# A nanobody against a DUF4128 protein

The starting design was a nanobody of 116 residues, lying along a helix and the neighbouring loops of a DUF4128 domain-containing protein from Hyphomicrobiales.

Target sequence: MPASGINGKIGDALEGHLVAFVTDRALPVYWLNKTGPSPTPPTYLETSLTRNNTRPTAFRTDTLKGLFQISVRSPLGVGNNPADEIADALVTLYARGTWITRDGITVRVANSWAAGPFKDDTRWHVPVIVDWFVQNNL

Starting nanobody: EVQLVESGGGLVQAGGSLRLSCAASGSTVSDYISGWYRQAPGKQRVVVASILTDGTTAYSNSVKGRFTISRDNAKNTVYLQMNSLKPEDTAVYYCWLRKSFGPDYWGQGTQVTVSS

Predicted structure:
């Protein structure tokens, strides 16, 4: 099975937790920087996933951690209430202490927050950051 | 190689029912997050139903209570049961499979037309 190792399971758990949220809201998503719907929708989410082992040792090789980012993108010039409401709901969805158990692993959320918004030439952007970890047993 | 074959679309009167099927080959469908999207003429493709690897389902507000997504692992097939169809349900319906790593897979689409 492609991407069936621990890294694939972590991604599937974190993104799977988001699926109900986006389905309920009919929100378009560009998953893990893959190409998404065309033409680009006015409001959409984009996800990315980073794994970081800050100090791997024999005692610490059983802990994986990283960041899952959900970027809320919205049109310029219309105010930010919809993007802020989505971002706030995402922080609630990934609240500190959330456990996501799927496919035999549990991904735990250490923290989540909406980072400072910014704009580029085309879009307003509200990044939601999810700080996650997994304890591997030997 | 993963291939998705959709079937079950057609013309139906408002209030009627259709069942869409998405038969997968080259993969085990239960290992993927699966879904159905639709694209009405002139509109963007939007999700209407999803089923996760553990069987949890989700629905857009426009179809809740009328549509049911399910999976038959023995037949390696995902279904969308569509009841109480309305003219606004007219669209091309696409089956979708994804994992976090690797490509997403899409079917070719099946047309559903709901007449008043």
């Amino acid at each position: 099975m492609p991407a069936s190792g621990i890294n694939g399971k972590i991604g599937d758990a974190l993104e799977g937790h988001l699926v109900a949220f986006v389905t309920d809201r009919a929100l378009p998503v560009y998953w893990l920087n893959k190409t998404g719907p065309s033409p680009t929708p006015p409001t959409y989410l984009e996800t990315s996933l980073t794994r970081n082992n800050t100090r791997p040792t024999a005692f610490r090789t059983d802990t994986l951690k990283g960041l899952f980012q959900i970027s809320v993108r919205s049109p310029l010039g219309v105010g930010n209430n919809p993007a802020d409401e989505i971002a706030d709901a995402l922080v609630t969805l990934y609240a500190r202490g959330t456990w996501i158990t799927r496919d035999g692993i549990t991904v735990r959320v250490a923290n989540s927050w909406a980072a400072g918004p910014f704009k580029d030439d085309t879009r307003w952007h509200v990044p939601v950051i999810v700080d996650w970890f997994v304890q591997n047993n030997l | 190689e993963v291939q998705l074959v959709e079937s079950g679309g057609g013309l139906v009167q408002a209030g009627g029912s259709l069942r869409l099927s998405c038969a997968a080959s080259g993969s085990t469908v239960s290992d993927y997050i699966s879904g159905w999207y639709r694209q009405a003429p002139g509109k963007q493709r939007v999700v209407v139903a999803s089923i996760l690897t553990d069987g949890t389902t989700a629905y857009s507000n426009s179809v809740k209570g009328r549509f049911t997504i399910s999976r038959d692992n023995a037949k390696n097939t995902v279904y969308l049961q569509m009841n109480s169809l309305k003219p606004e349900d007219t669209a091309v319906y696409y089956c979708w499979l994804r994992k976090s790593f690797g490509p997403d897979y899409w079917g070719q689409g099946t047309q559903v037309t709901v007449s008043s």

Every structure here was computed, and every effect rests on a model's rating of the interface, not on a measurement. Numbering runs sequentially along each chain, without an antibody scheme.

Along the target helix, binder I33 and L52 rested on V19, S50 hydrogen-bonded to T23, and A58 sat against A20 and T23. From the framework, K64 formed a salt bridge with target D24, and Q44 reached target P39 and P41. CDR3 lay between the start of the helix and the target loop carrying W31 and K34.

Each mutant was built on the best design so far, which we will call the template.

## The helix face and CDR3

We begin with A58N in CDR2, together with R98V and S100Y in CDR3. The predicted grip of this mutant on the target loosened sharply, and the model found no reliable placement for it. R98 had paired with target E15 and leaned on W31, while S100 had hydrogen-bonded to target D12. Valine could not make that salt bridge, and the larger residues at 58 and 100 may have crowded the helix. The starting design remained the template.

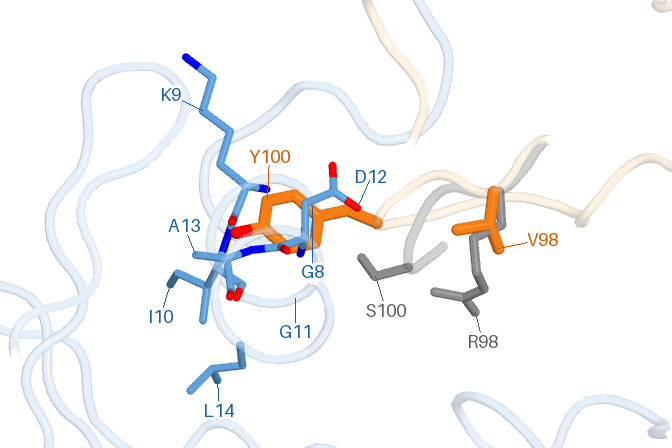
S100Y and R98V laid onto the template's pose near target G8, G11 and D12, with old side chains gray, new ones orange and target residues blue. Throughout, dashed lines are the polar contacts of just the one model drawn; the text counts only contacts that most of the models share.

Next came D31E and I33L, both in CDR1. Against the template, predicted binding was about a tie. Neither acid at 31 held a lasting contact, and leucine at 33 touched target G16 where isoleucine had touched V19. One hydrophobic contact had apparently replaced another, and neither substitution was kept.

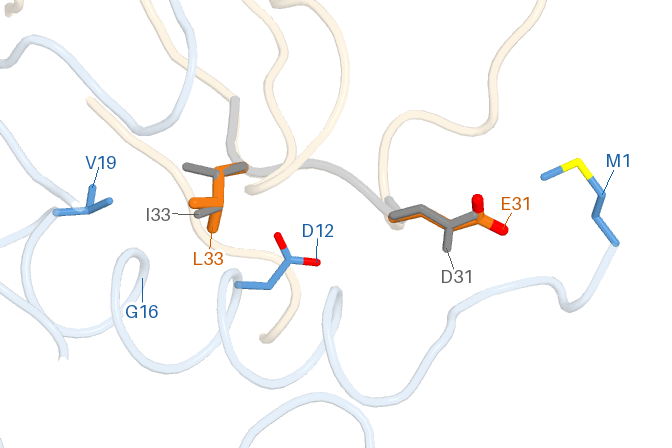
I33L and D31E, with target M1, D12, G16 and V19.

When S50T in CDR2 and F101N and G102Q in CDR3 were introduced, predicted binding improved. Threonine preserved the hydrogen bond to target T23 and added packing on V19 and T23, as its extra methyl group would allow. Q102 retained the backbone bond to target K34 and reached M1. N101 gave up the phenylalanine's packing on target N7, G8 and L32, so the gains elsewhere may have outweighed a loss here. All three entered the template.

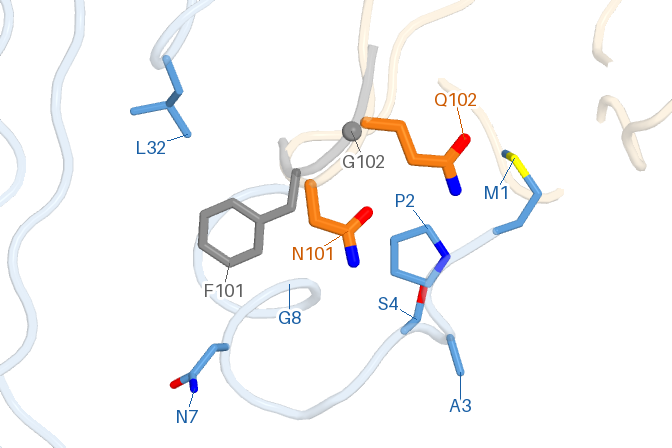
F101N and G102Q, with target M1, S4, N7, G8 and L32.

## Around target W31 and K34

The following mutant combined Y59V in CDR2 with R98L. Its modelled hold on the target tightened greatly. Position 59 only grazed target T23 and D24, before and after. R98 had enjoyed a salt bridge with target E15, but had also placed a positive charge beside target K34. Leucine packed on W31 and K34 without that charge, and binder W96 now met W31 too.

Relief of repulsion was a plausible explanation, although the two substitutions were not tested separately. The gain came even though S100 lost some hydrogen bonding and D104 lost its salt bridge to target K34. Both substitutions were carried forward.

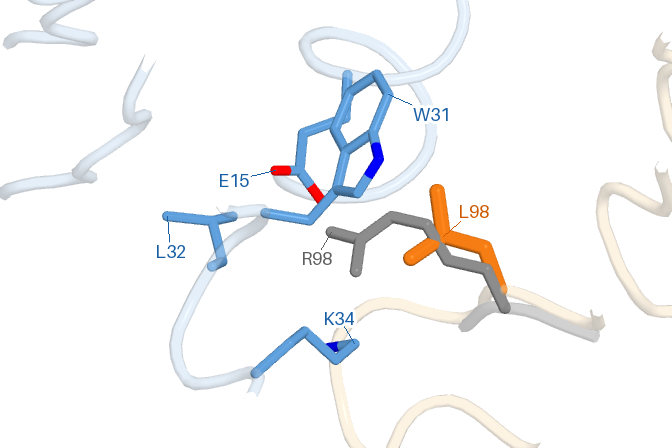
R98L, with target E15, W31, L32 and K34.

For D54I and A58S in CDR2, with Q102I, the predicted advantage went to the template by a wide margin. Isoleucine at 54 lost a faint contact with target R102, S58 still sat on target A20 and T23, and I102 kept the backbone bond to K34. Binder L98 and D104 stopped packing on that lysine, though D104 regained its salt bridge. These modest shifts did not clearly explain so large a drop.

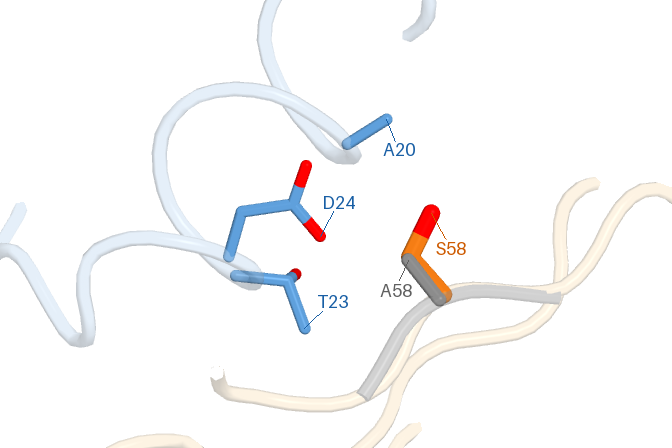
A58S, with target A20, T23 and D24.

With S27G in CDR1, V59L and S100G in the template, computed binding was greatly weakened. Positions 27 and 59 had been marginal, at target M1 and at T23 and D24 respectively. S100, however, had packed on target G8, G11 and D12. Glycine made backbone bonds to D12 and K34 but lost that packing. Glycines in a helix leave room for a small partner side chain, and removing it may have left a gap while making CDR3 more flexible.

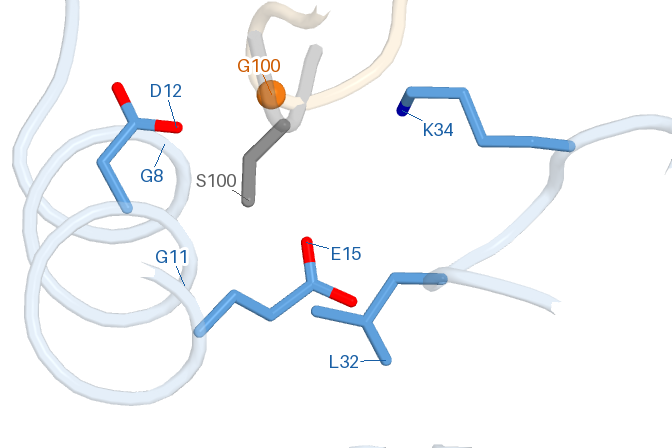
S100G, with target G8, G11, D12, E15 and K34.

Then came L98I with D104T in CDR3. The expected grip slackened severely, leaving no dependable model of the complex. Both original residues had packed on target K34, and L98 on W31 as well. Isoleucine and threonine both branch close to the backbone, which may have distorted the loop, and threonine also removed a negative charge beside the lysine. The template stood.

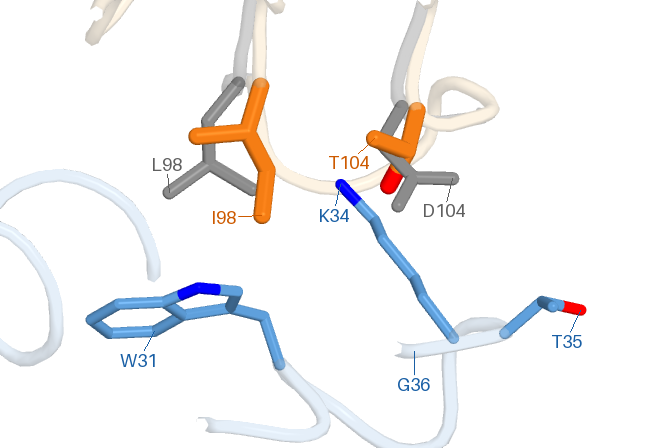
L98I and D104T, with target W31, K34, T35 and G36.

## CDR2 and the edges of the site

T53K, V59Y and D104Q were compared with the template, and the template had the predicted advantage. T53 had only brushed target R102 and D103, whereas lysine formed salt bridges with D12 and D103. Y59 remained peripheral, and Q104 still packed on target K34, now without a complementary charge. Meanwhile binder N61 lost its hydrogen bonding to the backbone of target D24, and S100 traded packing on G8 for hydrogen bonds. The new salt bridges were evidently not enough to carry this combination.

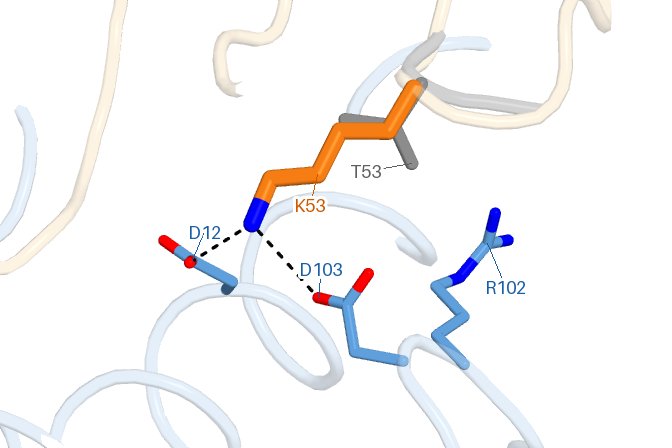
T53K, with target D12, R102 and D103.

Putting T28V in CDR1 and Q102E into the template left predicted binding essentially unchanged. Position 28 lost only a glancing touch on target M1. Glutamate at 102 kept the bond to target K34, which came from the backbone and so needed no particular side chain. Neither was adopted.

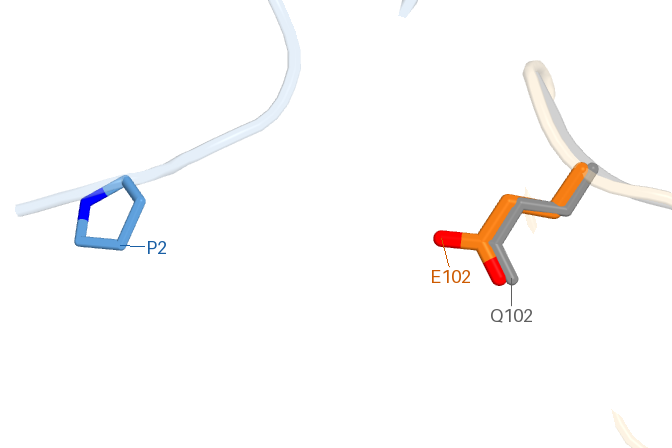
Q102E, with target P2.

With T28F, T50L and Q102D, the modelled grip loosened drastically, and no trustworthy pose emerged. T28 had been at the fringe, and Q102 had bonded through its backbone, but T50 had both packed on target V19 and T23 and hydrogen-bonded to T23. Leucine brought more bulk and no hydroxyl, making it a reasonable suspect among the three.

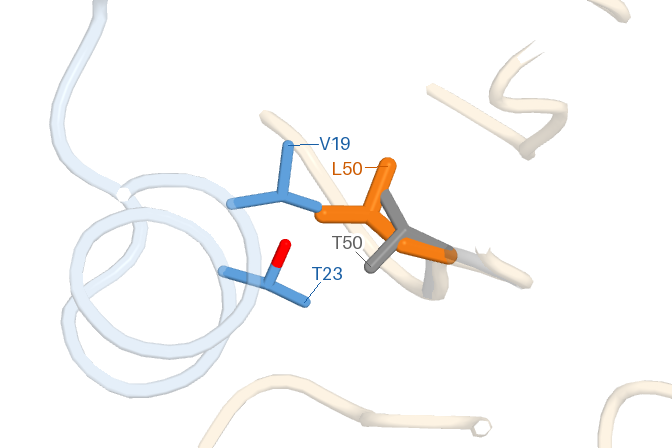
T50L laid onto the template's pose, with target V19 and T23.

Between the template and a mutant carrying V59T, K99W and D104F, the prediction strongly favored the template. The mutant could not be placed with confidence. V59 had contributed little contact, while K99 had made a backbone bond to target K34 and D104 had packed on it. Two large rings may have been hard to accommodate there, especially with the acid gone.

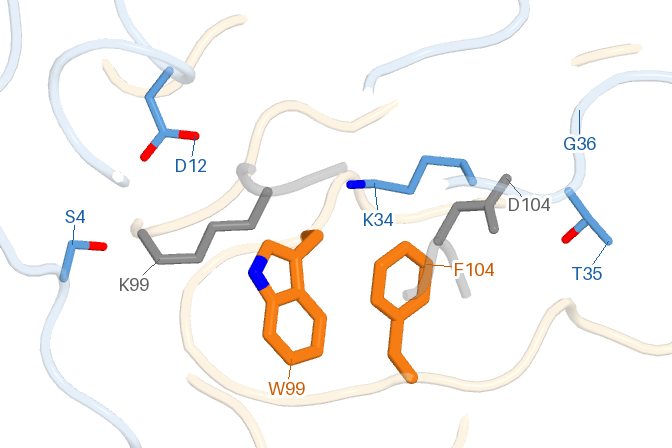
K99W and D104F laid onto the template's pose, with target S4, D12 and K34.

## The hydrophobic contacts at target V19 and W31

When T28M, L52Q and the CDR3 substitution W96F went in, predicted binding fell steeply. M28 found no stable partner. Q52 exchanged the leucine's packing on target V19 for hydrogen bonds to target R102 and the backbone of G16. F96 lost the tryptophan's contact with target W31, and S100 came off G8. Polar contacts, including a restored salt bridge from D104 to target K34, seemed a poor exchange for the lost packing.

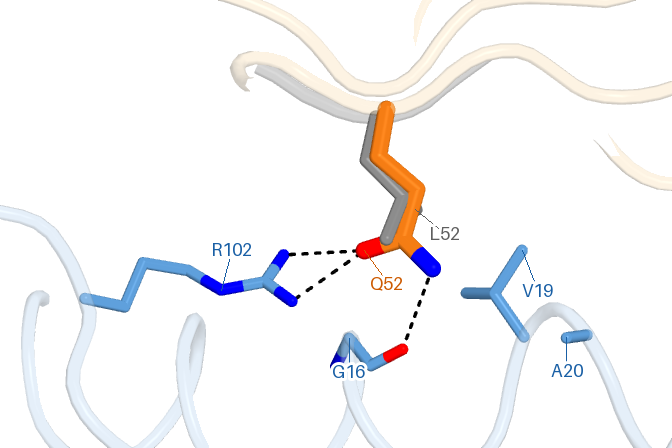
L52Q, with target G16, V19, A20 and R102.

The next mutant carried T28A, I33G and D104T. Its computed hold was far looser, with no convincing arrangement of the two proteins. T28 had hardly mattered to the contact surface, but glycine removed the side chain that had covered target V19. D104T again took the acid from beside target K34. It had now appeared in two heavily weakened mutants, though never alone.

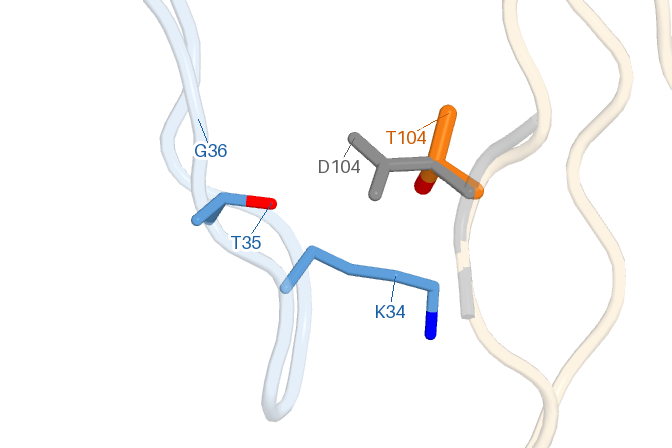
D104T laid onto the template's pose, with target K34, T35 and G36.

## CDR3 and the helix beside it

For L98F, K99Y and D104E against the template, the predicted advantage went to the mutant. F98 kept the packing on target W31 and K34 and extended it to E15, still without a positive charge. K99 had offered a backbone bond to target K34; tyrosine instead packed on target P2, S4 and D12 and hydrogen-bonded to D103. E104 kept an acid against K34.

Binder D31 and Y32 also settled on target P2, and I33 on G16, while W96 left W31 and S100 left G8. The broader coverage probably helped, though no one substitution could claim the credit. This mutant became the template.

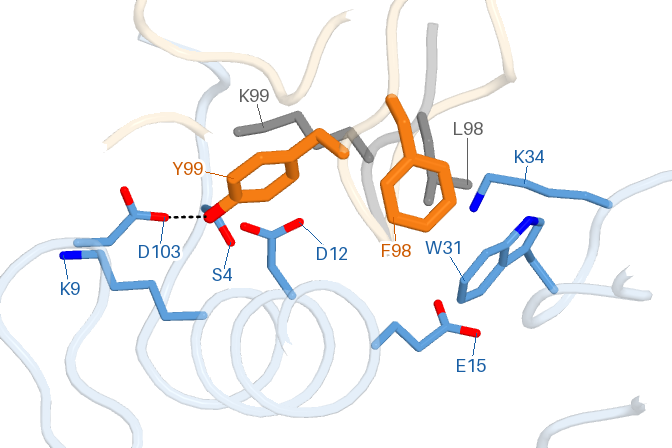
K99Y and L98F, with target S4, D12, E15, W31, K34 and D103.

On introducing Y99H and E104K, we saw predicted binding weaken greatly, and the pose became uncertain. Histidine was shorter than the tyrosine that had reached target P2 and D103. Lysine put a positive charge where glutamate had rested on target K34. Either lost reach or repulsion could have been responsible.

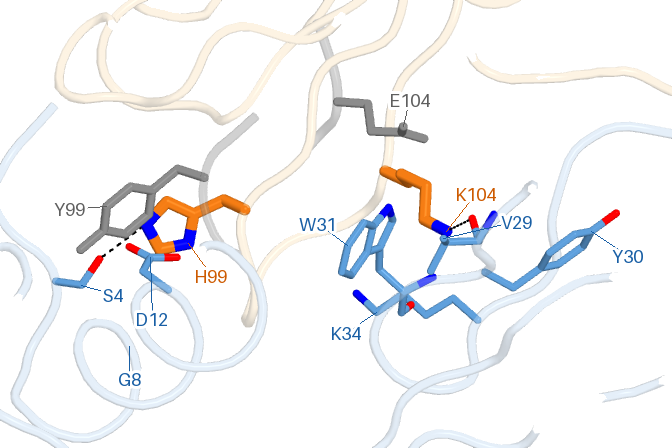
Y99H and E104K, with target S4, D12, W31 and K34.

With I33Y, L52T and A58L, the expected grip loosened considerably. Y33 kept the contacts with target G16 and V19 and added packing and a hydrogen bond to target R102. L58 still lay on A20 and T23, but T52 lost V19 and found no lasting replacement. Binder S100, N101 and Q102 also lost packing on target G11, G8 and P2, despite some new contacts near the target's N-terminus. Extra bulk may have shifted the nanobody along the helix.

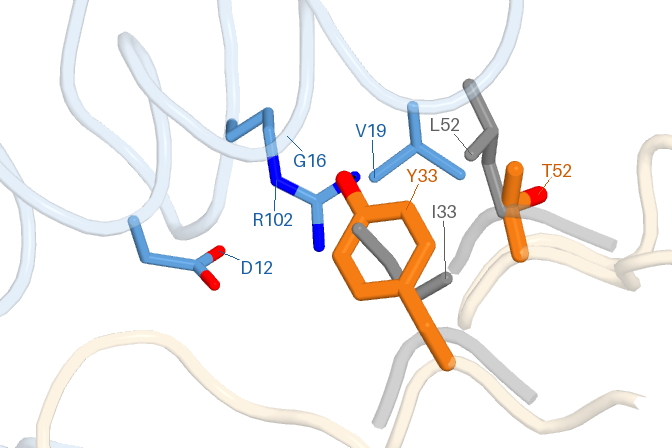
I33Y and L52T, with target D12, G16, V19 and R102.

Setting L52W with F98N against the template gave the template a large predicted lead, and the mutant had no credible pose. L52 had fitted against target V19, where tryptophan may have been too large. Asparagine, small and polar, was unlikely to replace the phenylalanine's packing on target E15, W31 and K34.

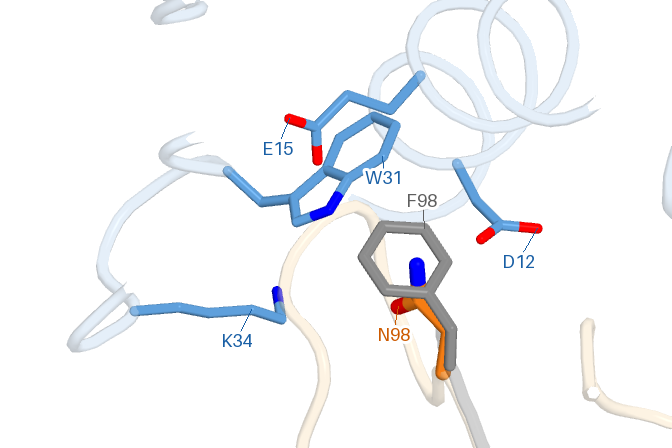
F98N laid onto the template's pose, with target D12, E15, W31 and K34.

## The whole interface

The best design overall was the template that emerged from L98F, K99Y and D104E. It differed from the start by S50T, Y59V, R98F, K99Y, F101N, G102Q and D104E. It was predicted to bind far better than the starting nanobody, and its interface was modelled with confidence.

Final nanobody: EVQLVESGGGLVQAGGSLRLSCAASGSTVSDYISGWYRQAPGKQRVVVATILTDGTTAVSNSVKGRFTISRDNAKNTVYLQMNSLKPEDTAVYYCWLFYSNQPEYWGQGTQVTVSS

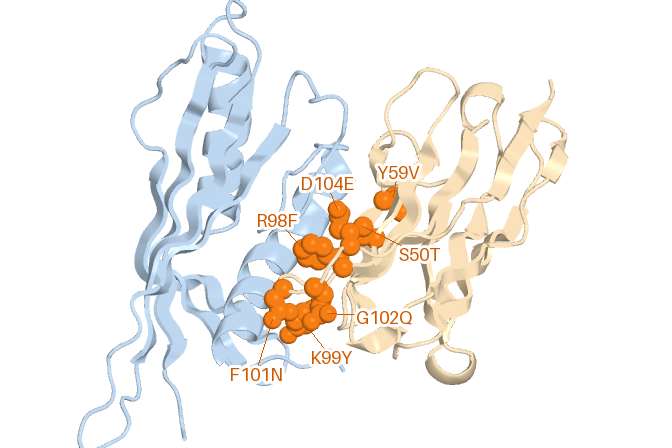
The final complex, with the target pale blue, the binder pale orange and side chains that differ from the start as orange spheres.

So what did this target want? Since substitutions always came in groups, the preferences were inferred. Along the helix, the predictions favored medium-sized aliphatic residues at binder positions 33 and 52 over target G16 and V19, threonine at 50 against V19 and T23, and alanine at 58. Framework Q44, V47, N61 and K64 extended that surface toward target T23, D24 and the loop at P39.

In CDR3, they favored leucine or phenylalanine at 98 against target W31 and K34, tyrosine at 99 reaching D103, a small serine at 100 against G11 and D12, and an acid at 104 beside K34. Position 102 worked largely through its backbone, and accepted glutamine or glutamate.

The predictions disfavored combinations that put positive charge beside target K34, crowded or emptied position 100, or gave up hydrophobic cover on target V19 and W31, even when new hydrogen bonds appeared in return.